The target is a bacterial transglutaminase-like domain-containing protein.

Target sequence: MTTASLQDFVAPGRYIDSDADNVVAFARRVAGAAPDATAAAVALYYAIRDGIVYTPYCDFRSPETYRASACLARGSGFCVAKSALLAAAARAARIPARVGFADVRNHLSSRRLRALMGTDVFYYHGYTELHLGDGWVKATPAFDRGLCERFGVRPLEFDGLSDSLFHPYDMSGRRHMEYVRDRGPHQDVPVDAIIETFERCYPALTAAGDPAPPGRFREEAEPLS

Starting minibinder sequence: HRITEESLERLIEELEELAEEHGEDPGSEAIRKGVAIVEFYLRLFRMMREAGMDDEAIDRVLRALLENAIELLREAGNEEVARKIEEFLNS

This is the structural model for those sequences.
């Protein structure tokens, strides 16, 4: 039996490719002058949350959709890609990081996305875990501020000390995301398992395969009522 | 009061003056480390404003970060700097 160590979570992965030139440069630019790991992690979080446009209109059969360096280069991605990018940038800053997954019932959507998915359950919703201080802290960089404004919800804040996860309720008491199943953390993105699940559960979404302009989902996003 | 770009700049100036009062002793070096911490948070403030975060959200994040910095500074024995930052947060 082998036990994972913190070293396993600073090493470059196939999809959390923290050694890619653009990821290294990004981490240095955003976090290189940080006085400690917590400050670095917070800077990276906000740079990615708001600097990388959220879109679920991706080619989900392509490994490039899930790769951190590719997400950074595109400037857009969905929750798994943005979470992988935060993990990769954190590893480049020598912060142990990994991607965690949960199945969630997601009320924050668009008419088009709901039609393509056929369900309100999002399998493999991705988030990032960062080892800060004495333990792992969860961060959810998926929804940028602009998208949250369209939904009428507050963006998720992250201070590097407490878990930053979607609450079952927004500030007005309306539901927006409910955790259904915890899949736990992974050293790298389990792309084959995700693709297999998406093809089974969202055949119309995976067949569409059409990368849209980065801002289309925000334009289509429906206010939470 | 809410943390602002101007208030962070003033805190940096106050810490720099404090460092000058200590001259070349170990207290001066400790205070200059405090300056570096606040300078980074001023840059983070600017980045978050450029990303479009509202002032309330920026204030909440920076308060949490500065409270963490106070804790780390005290653990390192930098009580004078920690106290200065604490006074700033409570002003």
């Amino acid at each position: 039996m082998t036990t994972a160590s913190l070293q396993d979570f600073v090493a470059p992965g196939r999809y959390i490719d923290s050694d890619a030139d653009n990821v290294v440069a990004f981490a240095r630019r955003v976090a290189g002058a940080a006085p400690d790991a917590t400050a670095a992690a917070v800077a990276l979080y906000y740079a990615i949350r708001d600097g990388i446009v959220y879109t679920p209109y991706c080619d989900f059969r392509s490994p490039e959709t899930y790769r951190a360096s590719a997400c950074l280069a595109r400037g857009s991605g969905f929750c798994v890609a943005k979470s992988a990018l935060l993990a990769a940038a954190a590893r480049a800053a020598r912060i142990p990081a990994r991607v965690g997954f949960a199945d969630v019932r997601n009320h924050l959507s668009s008419r088009r996305l709901r039609a393509l998915m056929g369900t309100d359950v999002f399998y493999y919703h991705g988030y990032t875990e960062l080892h800060l201080g004495d333990g792992w802290v969860k961060a959810t960089p998926a929804f940028d501020r602009g998208l949250c404004e369209r939904f009428g919800v507050r963006p998720l804040e992250f201070d590097g000390l407490s878990d930053s996860l979607f609450h079952p309720y927004d500030m007005s008491g309306r539901r927006h995301m409910e955790y259904v199943r915890d899949r736990g953390p992974h050293q790298d993105v389990p792309v084959d398992a995700i693709i297999e699940t998406f093809e089974r559960c969202y055949p119309a979404l995976t067949a569409a395969g059409d990368p849209a302009p980065p801002g289309r989902f925000r334009e289509e996003a429906e206010p939470l009522s | 009061h809410r943390i602002t770009e101007e208030s962070l700049e003033r805190l940096i100036e106050e810490l720099e003056e404090l460092a000058e009062e200590h001259g070349e002793d170990p207290g001066s070096e400790a205070i200059r480390k405090g300056v570096a911490i606040v300078e980074f948070y001023l840059r983070l403030f600017r980045m978050m404003r450029e990303a479009g975060m509202d002032d309330e959200a920026i204030d909440r994040v920076l308060r949490a970060l500065l409270e963490n910095a106070i804790e780390l500074l005290r653990e390192a024995g930098n009580e004078e700097v920690a106290r200065k930052i604490e006074e700033f947060l409570n002003s």

All structures and effects on binding described here are computed, and none has been tested experimentally.

In trial 1, the net result of G52Y is essentially unaffected predicted binding. Gly52 lies in a binder loop, where its backbone hydrogen-bonds to target Arg145. Tyrosine rests against the same arginine but no longer makes that bond, so one interaction may roughly compensate for the other. The starting design remains the incumbent.

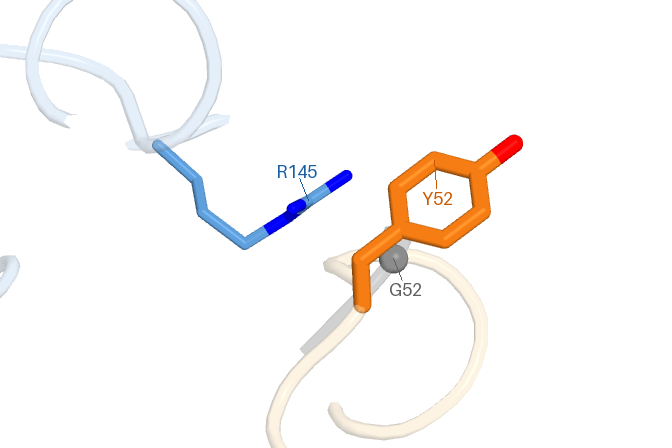
G52Y beside target Arg145, with the old residue in gray, the new side chain in orange and the target in blue. Dashes in these pictures mark polar contacts in a single prediction; the text follows the consensus of the predictions, so the two can differ.

With F40L in place in trial 2, predicted binding falls sharply. Phe40, on binder helix 2, lies against target Ala33, Ala34, Pro35 and Ala39, whereas the leucine variant cannot be placed on the target with confidence. These small nonpolar residues probably suit a broad ring better than a shorter, branched side chain. Phe40 is retained.

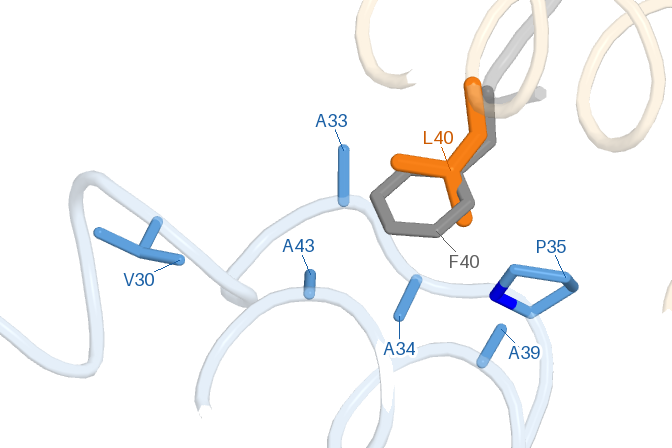
F40L with target Val30, Ala33, Ala34, Pro35, Ala39 and Ala43.

Introduced into the binder in trial 3, F40E severely compromises the computed affinity. The ring that covered the target's alanines and Pro35 is gone, and no reliable bound arrangement emerges. A carboxylate is costly to remove from water, and these nonpolar side chains would presumably offer nothing in return. The change is discarded.

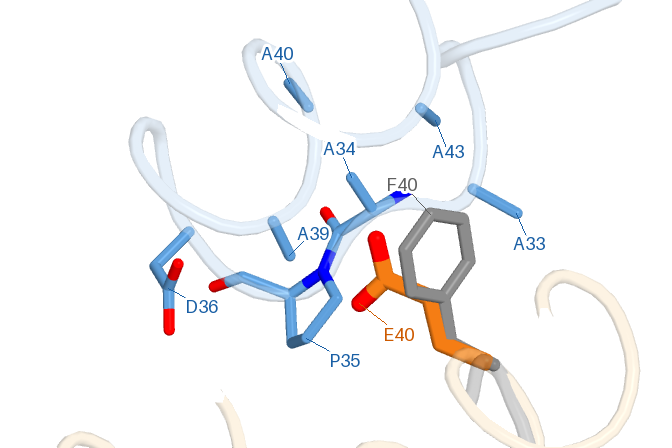
F40E overlaid on the earlier design's pose, with target Ala33, Ala34, Pro35, Asp36, Ala39, Ala40 and Ala43.

In trial 4, G52N is predicted to make the binder engage the target much as before. Like tyrosine, asparagine exchanges the loop's backbone hydrogen bond for packing against target Arg145, and binder Tyr41 also gains contact with target Pro35. The position appears to tolerate quite different side chains without benefiting from them. Gly52 stays.

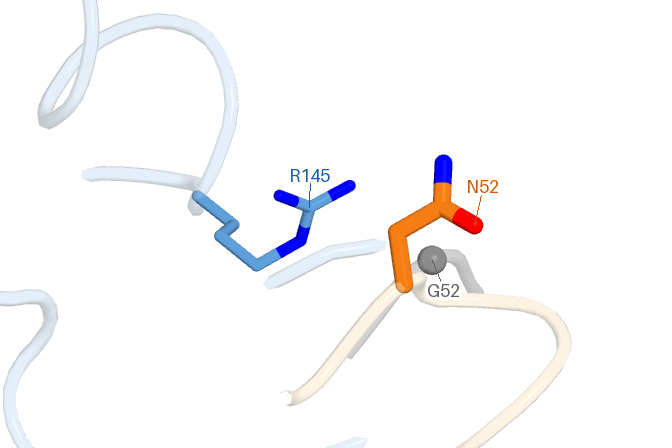
G52N beside target Arg145.

Modeled binding by the R60Y variant of trial 5 far surpasses that of the incumbent. Arg60, on binder helix 3, only grazes target Glu157, and Tyr60 likewise only brushes target Asp159. Elsewhere, binder Tyr41 gains packing against target Pro35, and binder Met47 against target Tyr46. The contacts at position 60 do not explain so large a gain, although better seating of helix 2 may contribute. This variant becomes the incumbent.

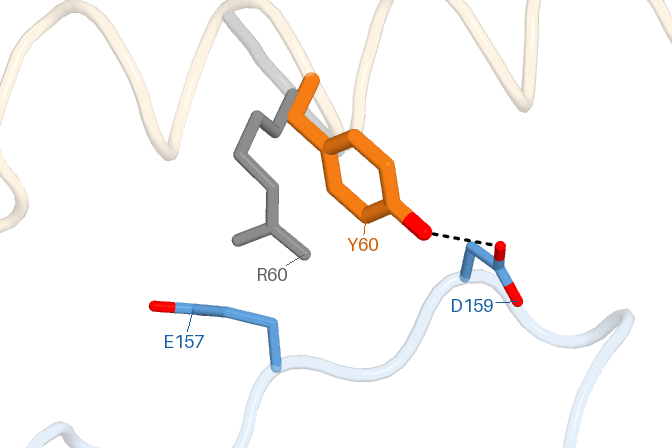
R60Y with target Glu157 and Asp159.

The verdict on L72E, in trial 6, is much poorer predicted binding. Leu72 on binder helix 3 rests against target Asp36, and glutamate puts a second negative charge close to that aspartate. Repulsion is the likely cause, and the contact between binder Met47 and target Tyr46 also disappears. Leu72 is kept.

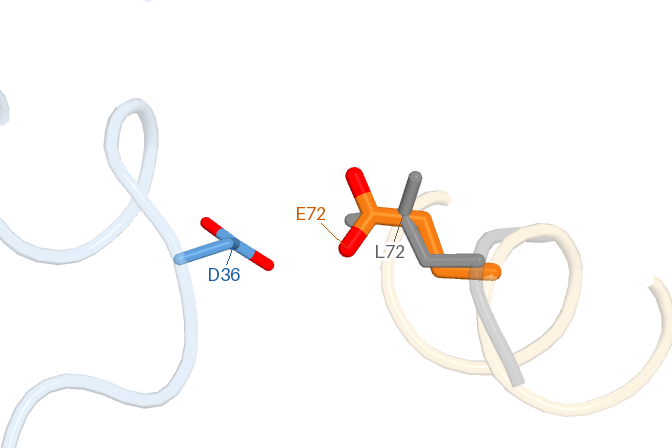
L72E beside target Asp36.

With M53Y in place in trial 7, expected binding drops steeply. Met53, in the binder loop between helices 2 and 3, lies against target Tyr46, but the tyrosine variant has no dependable position on the target. A flexible methionine may fit around the target's ring in a way that a rigid, bulkier side chain cannot. The incumbent stands.

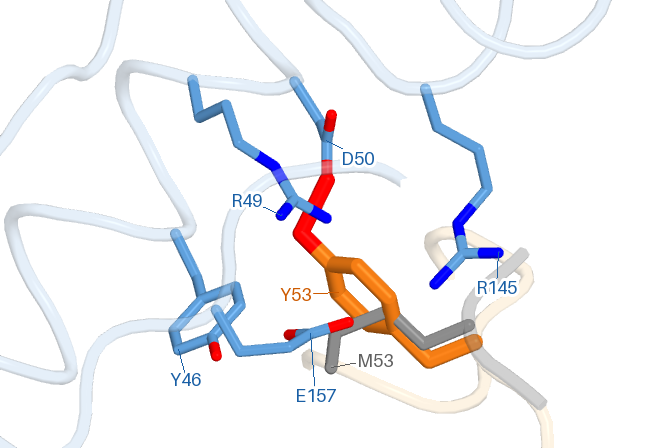
M53Y with target Tyr46, Arg49, Asp50, Arg145 and Glu157.

Introduced in trial 8, L65M gives a greatly reduced predicted affinity. Leu65 on binder helix 3 contacts target Thr38 and Val42; methionine keeps Val42 but trades Thr38 for Ala39. Both side chains are nonpolar, so shape or the loss of Thr38 may matter, though this modest rearrangement does not fully account for the decline. The change is not carried forward.

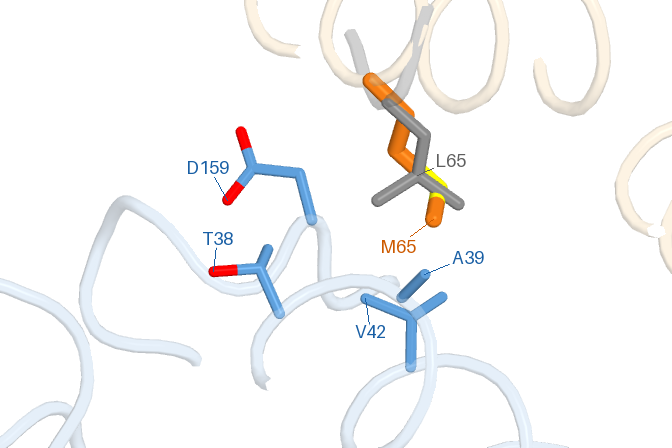
L65M with target Thr38, Ala39, Val42 and Asp159.

In trial 9, I37L is predicted to make the design bind far worse. Ile37 on binder helix 2 sits against target Pro35, and with leucine the modeled complex becomes uncertain. The two residues are isomers, which suggests that the position of the branch matters, either against the proline or within the binder itself. Ile37 is retained.

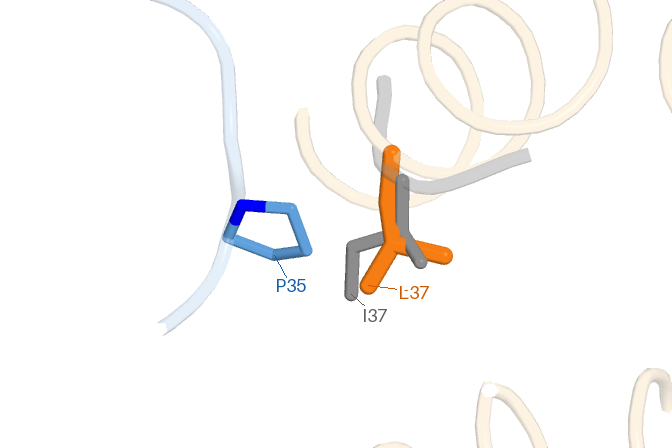
I37L beside target Pro35.

Computed binding by the L44P variant of trial 10 trails far behind that of the incumbent. Leu44 on binder helix 2 covers target Ala43, while the proline variant finds no convincing placement. Proline lacks the amide hydrogen needed for helical hydrogen bonding, so it probably distorts this helix as well as removing the leucine contact. The change is dropped.

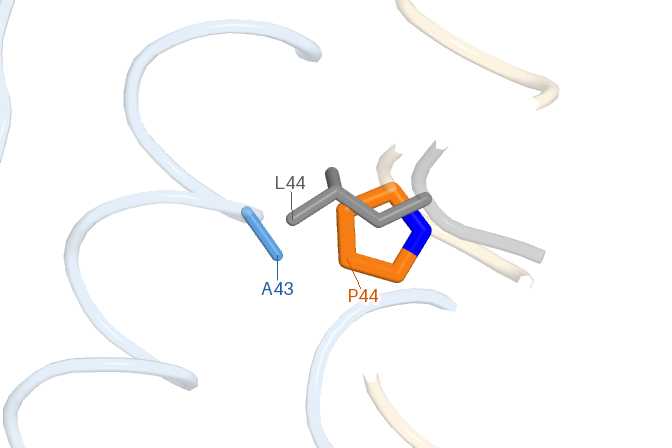
L44P overlaid on the earlier design's pose, with target Ala43.

In trial 11, the net result of L65Q is greatly improved predicted binding. Binder Gln65 preserves the packing that leucine made against target Thr38 and Val42, and adds hydrogen bonds to the backbone of target Ala39 and Asp159. Its amide thus links a target helix and a target loop through bonds that neither leucine nor methionine supplies. This plausibly outweighs the lost contact between binder Met47 and target Ala43. The incumbent is now R60Y/L65Q.

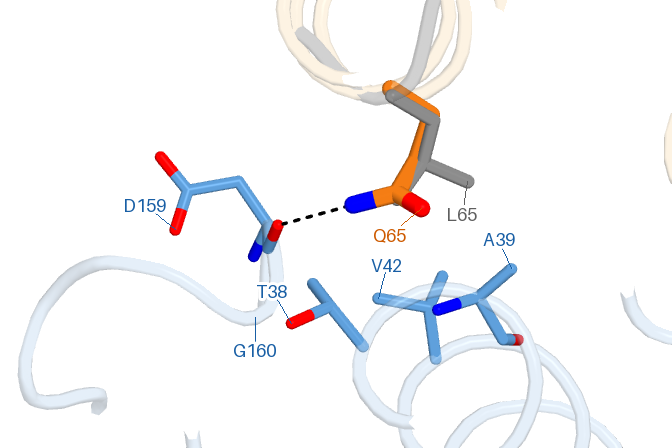
L65Q with target Thr38, Ala39, Val42, Asp159 and Gly160.

With F40L placed in the new incumbent in trial 12, predicted binding again falls sharply. Binder Phe40 still spans target Ala33, Ala34, Pro35 and Ala39, and leucine once more leaves the binding geometry unresolved. The hydrogen bonds gained on helix 3 apparently cannot make up for the ring, so Phe40 stays.

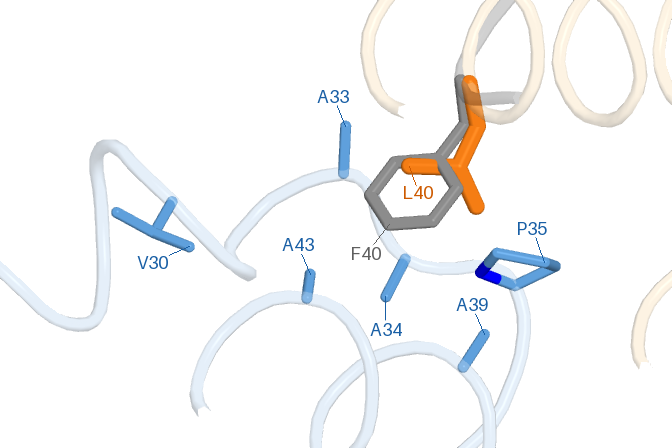
F40L overlaid on the earlier design's pose, with target Val30, Ala33, Ala34, Pro35, Ala39 and Ala43.

Introduced in trial 13, the reversion Y60R gives a much weaker modeled affinity. In the incumbent, binder Tyr60 now lies against target Glu157 and hydrogen-bonds to target Asp159. Arginine forms a salt bridge with Glu157 instead, but binder Gln65 loses both its contact with target Thr38 and its bond to the Ala39 backbone. Binder Met47 also exchanges target Tyr46 for Ala43. The charge pair seems to be worth less than the wider arrangement that tyrosine supports, and Tyr60 is kept.

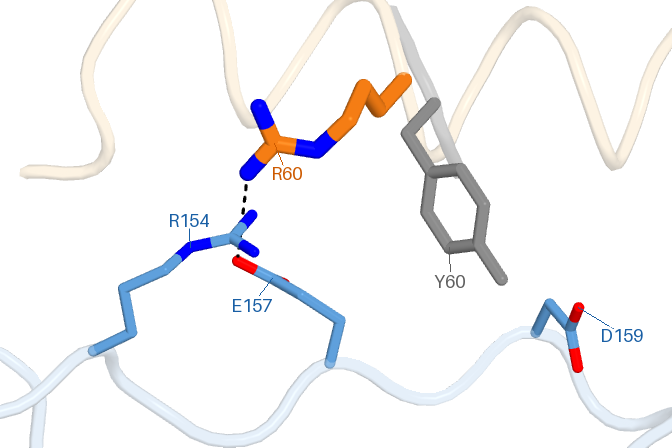
Y60R with target Arg154, Glu157 and Asp159.

In trial 14, M48F is expected to make the design bind less well. Both methionine and phenylalanine at this helix 2 position meet target Tyr46. With the ring present, however, binder Met47 loses target Tyr46 and Ala47, and binder Ala51 loses target Asp50. The stiffer, bulkier side chain may hold its neighbors off the surface. Met48 is retained.

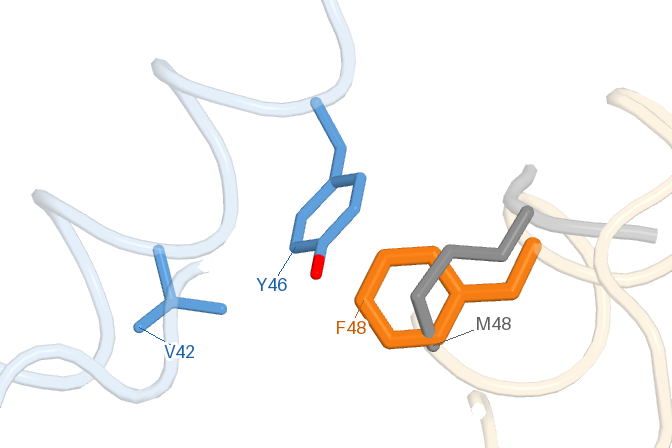
M48F with target Val42 and Tyr46.

Predicted binding by the F40R variant of trial 15 falls far short of the incumbent's. Arginine replaces the binder's ring over target Ala33, Ala34, Pro35 and Ala39, and no trustworthy complex results. Since both charges and the smaller leucine all fare badly, this patch appears to need a side chain that is broad as well as nonpolar. The incumbent is unchanged.

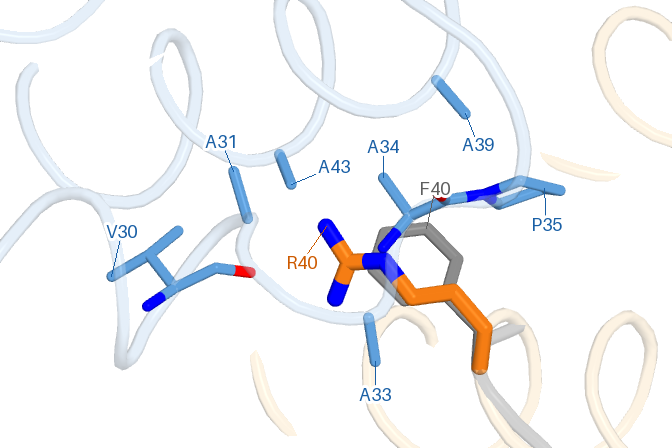
F40R overlaid on the earlier design's pose, with target Val30, Ala31, Ala33, Ala34, Pro35, Ala39 and Ala43.

The verdict on R43F, in trial 16, is poorer computed binding. Arg43 on binder helix 2 scarcely reaches target Ala33, whereas phenylalanine settles against target Val30, and binder Met47 regains target Ala43. In exchange, binder Ala51 leaves target Asp50, binder Tyr60 loses its hydrogen bond to target Asp159, and binder Gln65 loses target Thr38. The new peripheral contact may draw the binder away from more valuable ones. Arg43 stays.

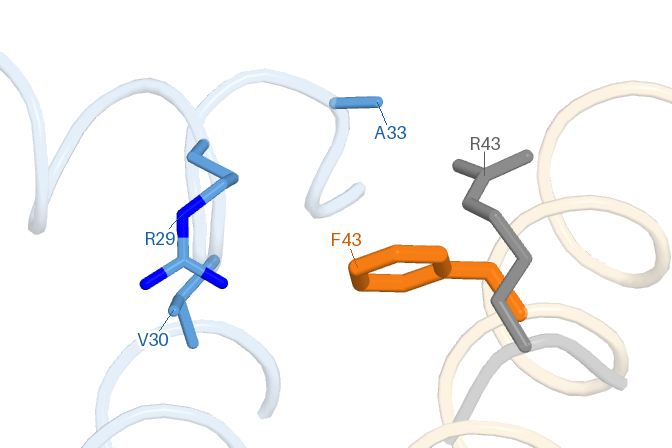
R43F with target Arg29, Val30 and Ala33.

With N68S in place in trial 17, predicted binding declines severely. Asn68 on binder helix 3 makes only glancing contact with target Asp36, Thr38 and Leu161, yet the shorter serine leaves the binder without a well-defined placement. Such light contacts do not explain the size of the effect. The change is discarded.

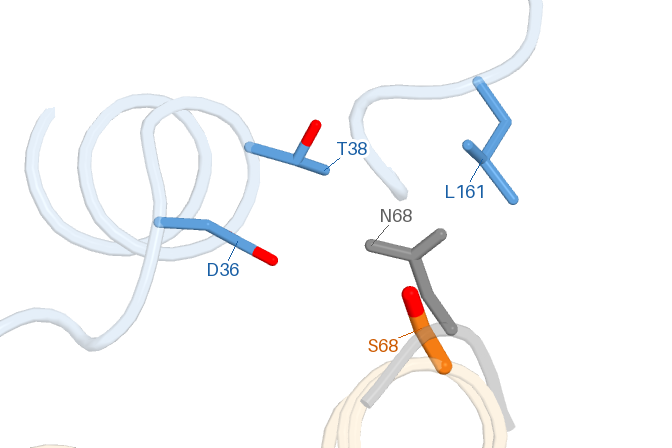
N68S with target Asp36, Thr38 and Leu161.

Introduced in trial 18, M48L strongly compromises the predicted affinity. Leucine still meets target Tyr46, but binder Met47 no longer does. Binder Tyr60 also loses its hydrogen bond to target Asp159, and binder Gln65 its contact with target Thr38. Together with M48F, this suggests that the unbranched, flexible methionine lets the surrounding interface settle into place. Met48 is kept.

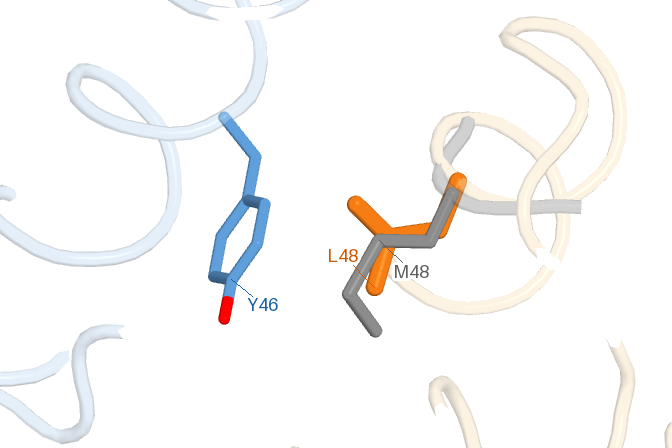
M48L beside target Tyr46.

The best design overall is R60Y/L65Q, which has a confidently modeled interface and is predicted to bind far better than the starting design.

Final binder sequence: HRITEESLERLIEELEELAEEHGEDPGSEAIRKGVAIVEFYLRLFRMMREAGMDDEAIDYVLRAQLENAIELLREAGNEEVARKIEEFLNS

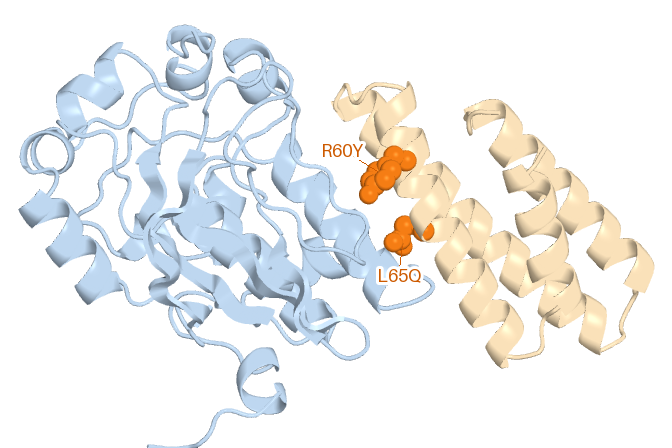
The whole final complex, with the target in pale blue, the binder in pale orange and the R60Y/L65Q side chains as orange spheres.

The predictions favor a binder that presents a closely fitted, largely nonpolar face of helix 2 to the target's alanine-rich surface. Phe40 supplies a broad ring over target Ala33, Ala34, Pro35 and Ala39. Around it, binder Ile37 meets target Pro35, binder Tyr41 meets target Pro35 and Ala39, and binder Leu44 covers target Ala43. Target Tyr46 is surrounded by binder Met47, Met48, Met53 and Val61, with flexible methionine preferred over the replacements tried at positions 48 and 53.

On helix 3, the predictions favor neutral side chains that both pack and form hydrogen bonds. Binder Tyr60 engages target Glu157 and Asp159, while binder Gln65 rests on target Thr38 and Val42 and bonds to the backbone of Ala39 and Asp159. Binder Asn68 is preferred to serine despite its light contacts, and uncharged Leu72 suits the position beside target Asp36. Binder loop position 52, facing target Arg145, accepts glycine, asparagine or tyrosine about equally.

The models disfavor a charged or smaller side chain at binder position 40, an acid next to target Asp36, and proline within helix 2. They also disfavor seemingly conservative nonpolar swaps at positions 37, 48 and 65, and any added salt bridge or peripheral contact that comes at the expense of the interactions made by Tyr60 and Gln65.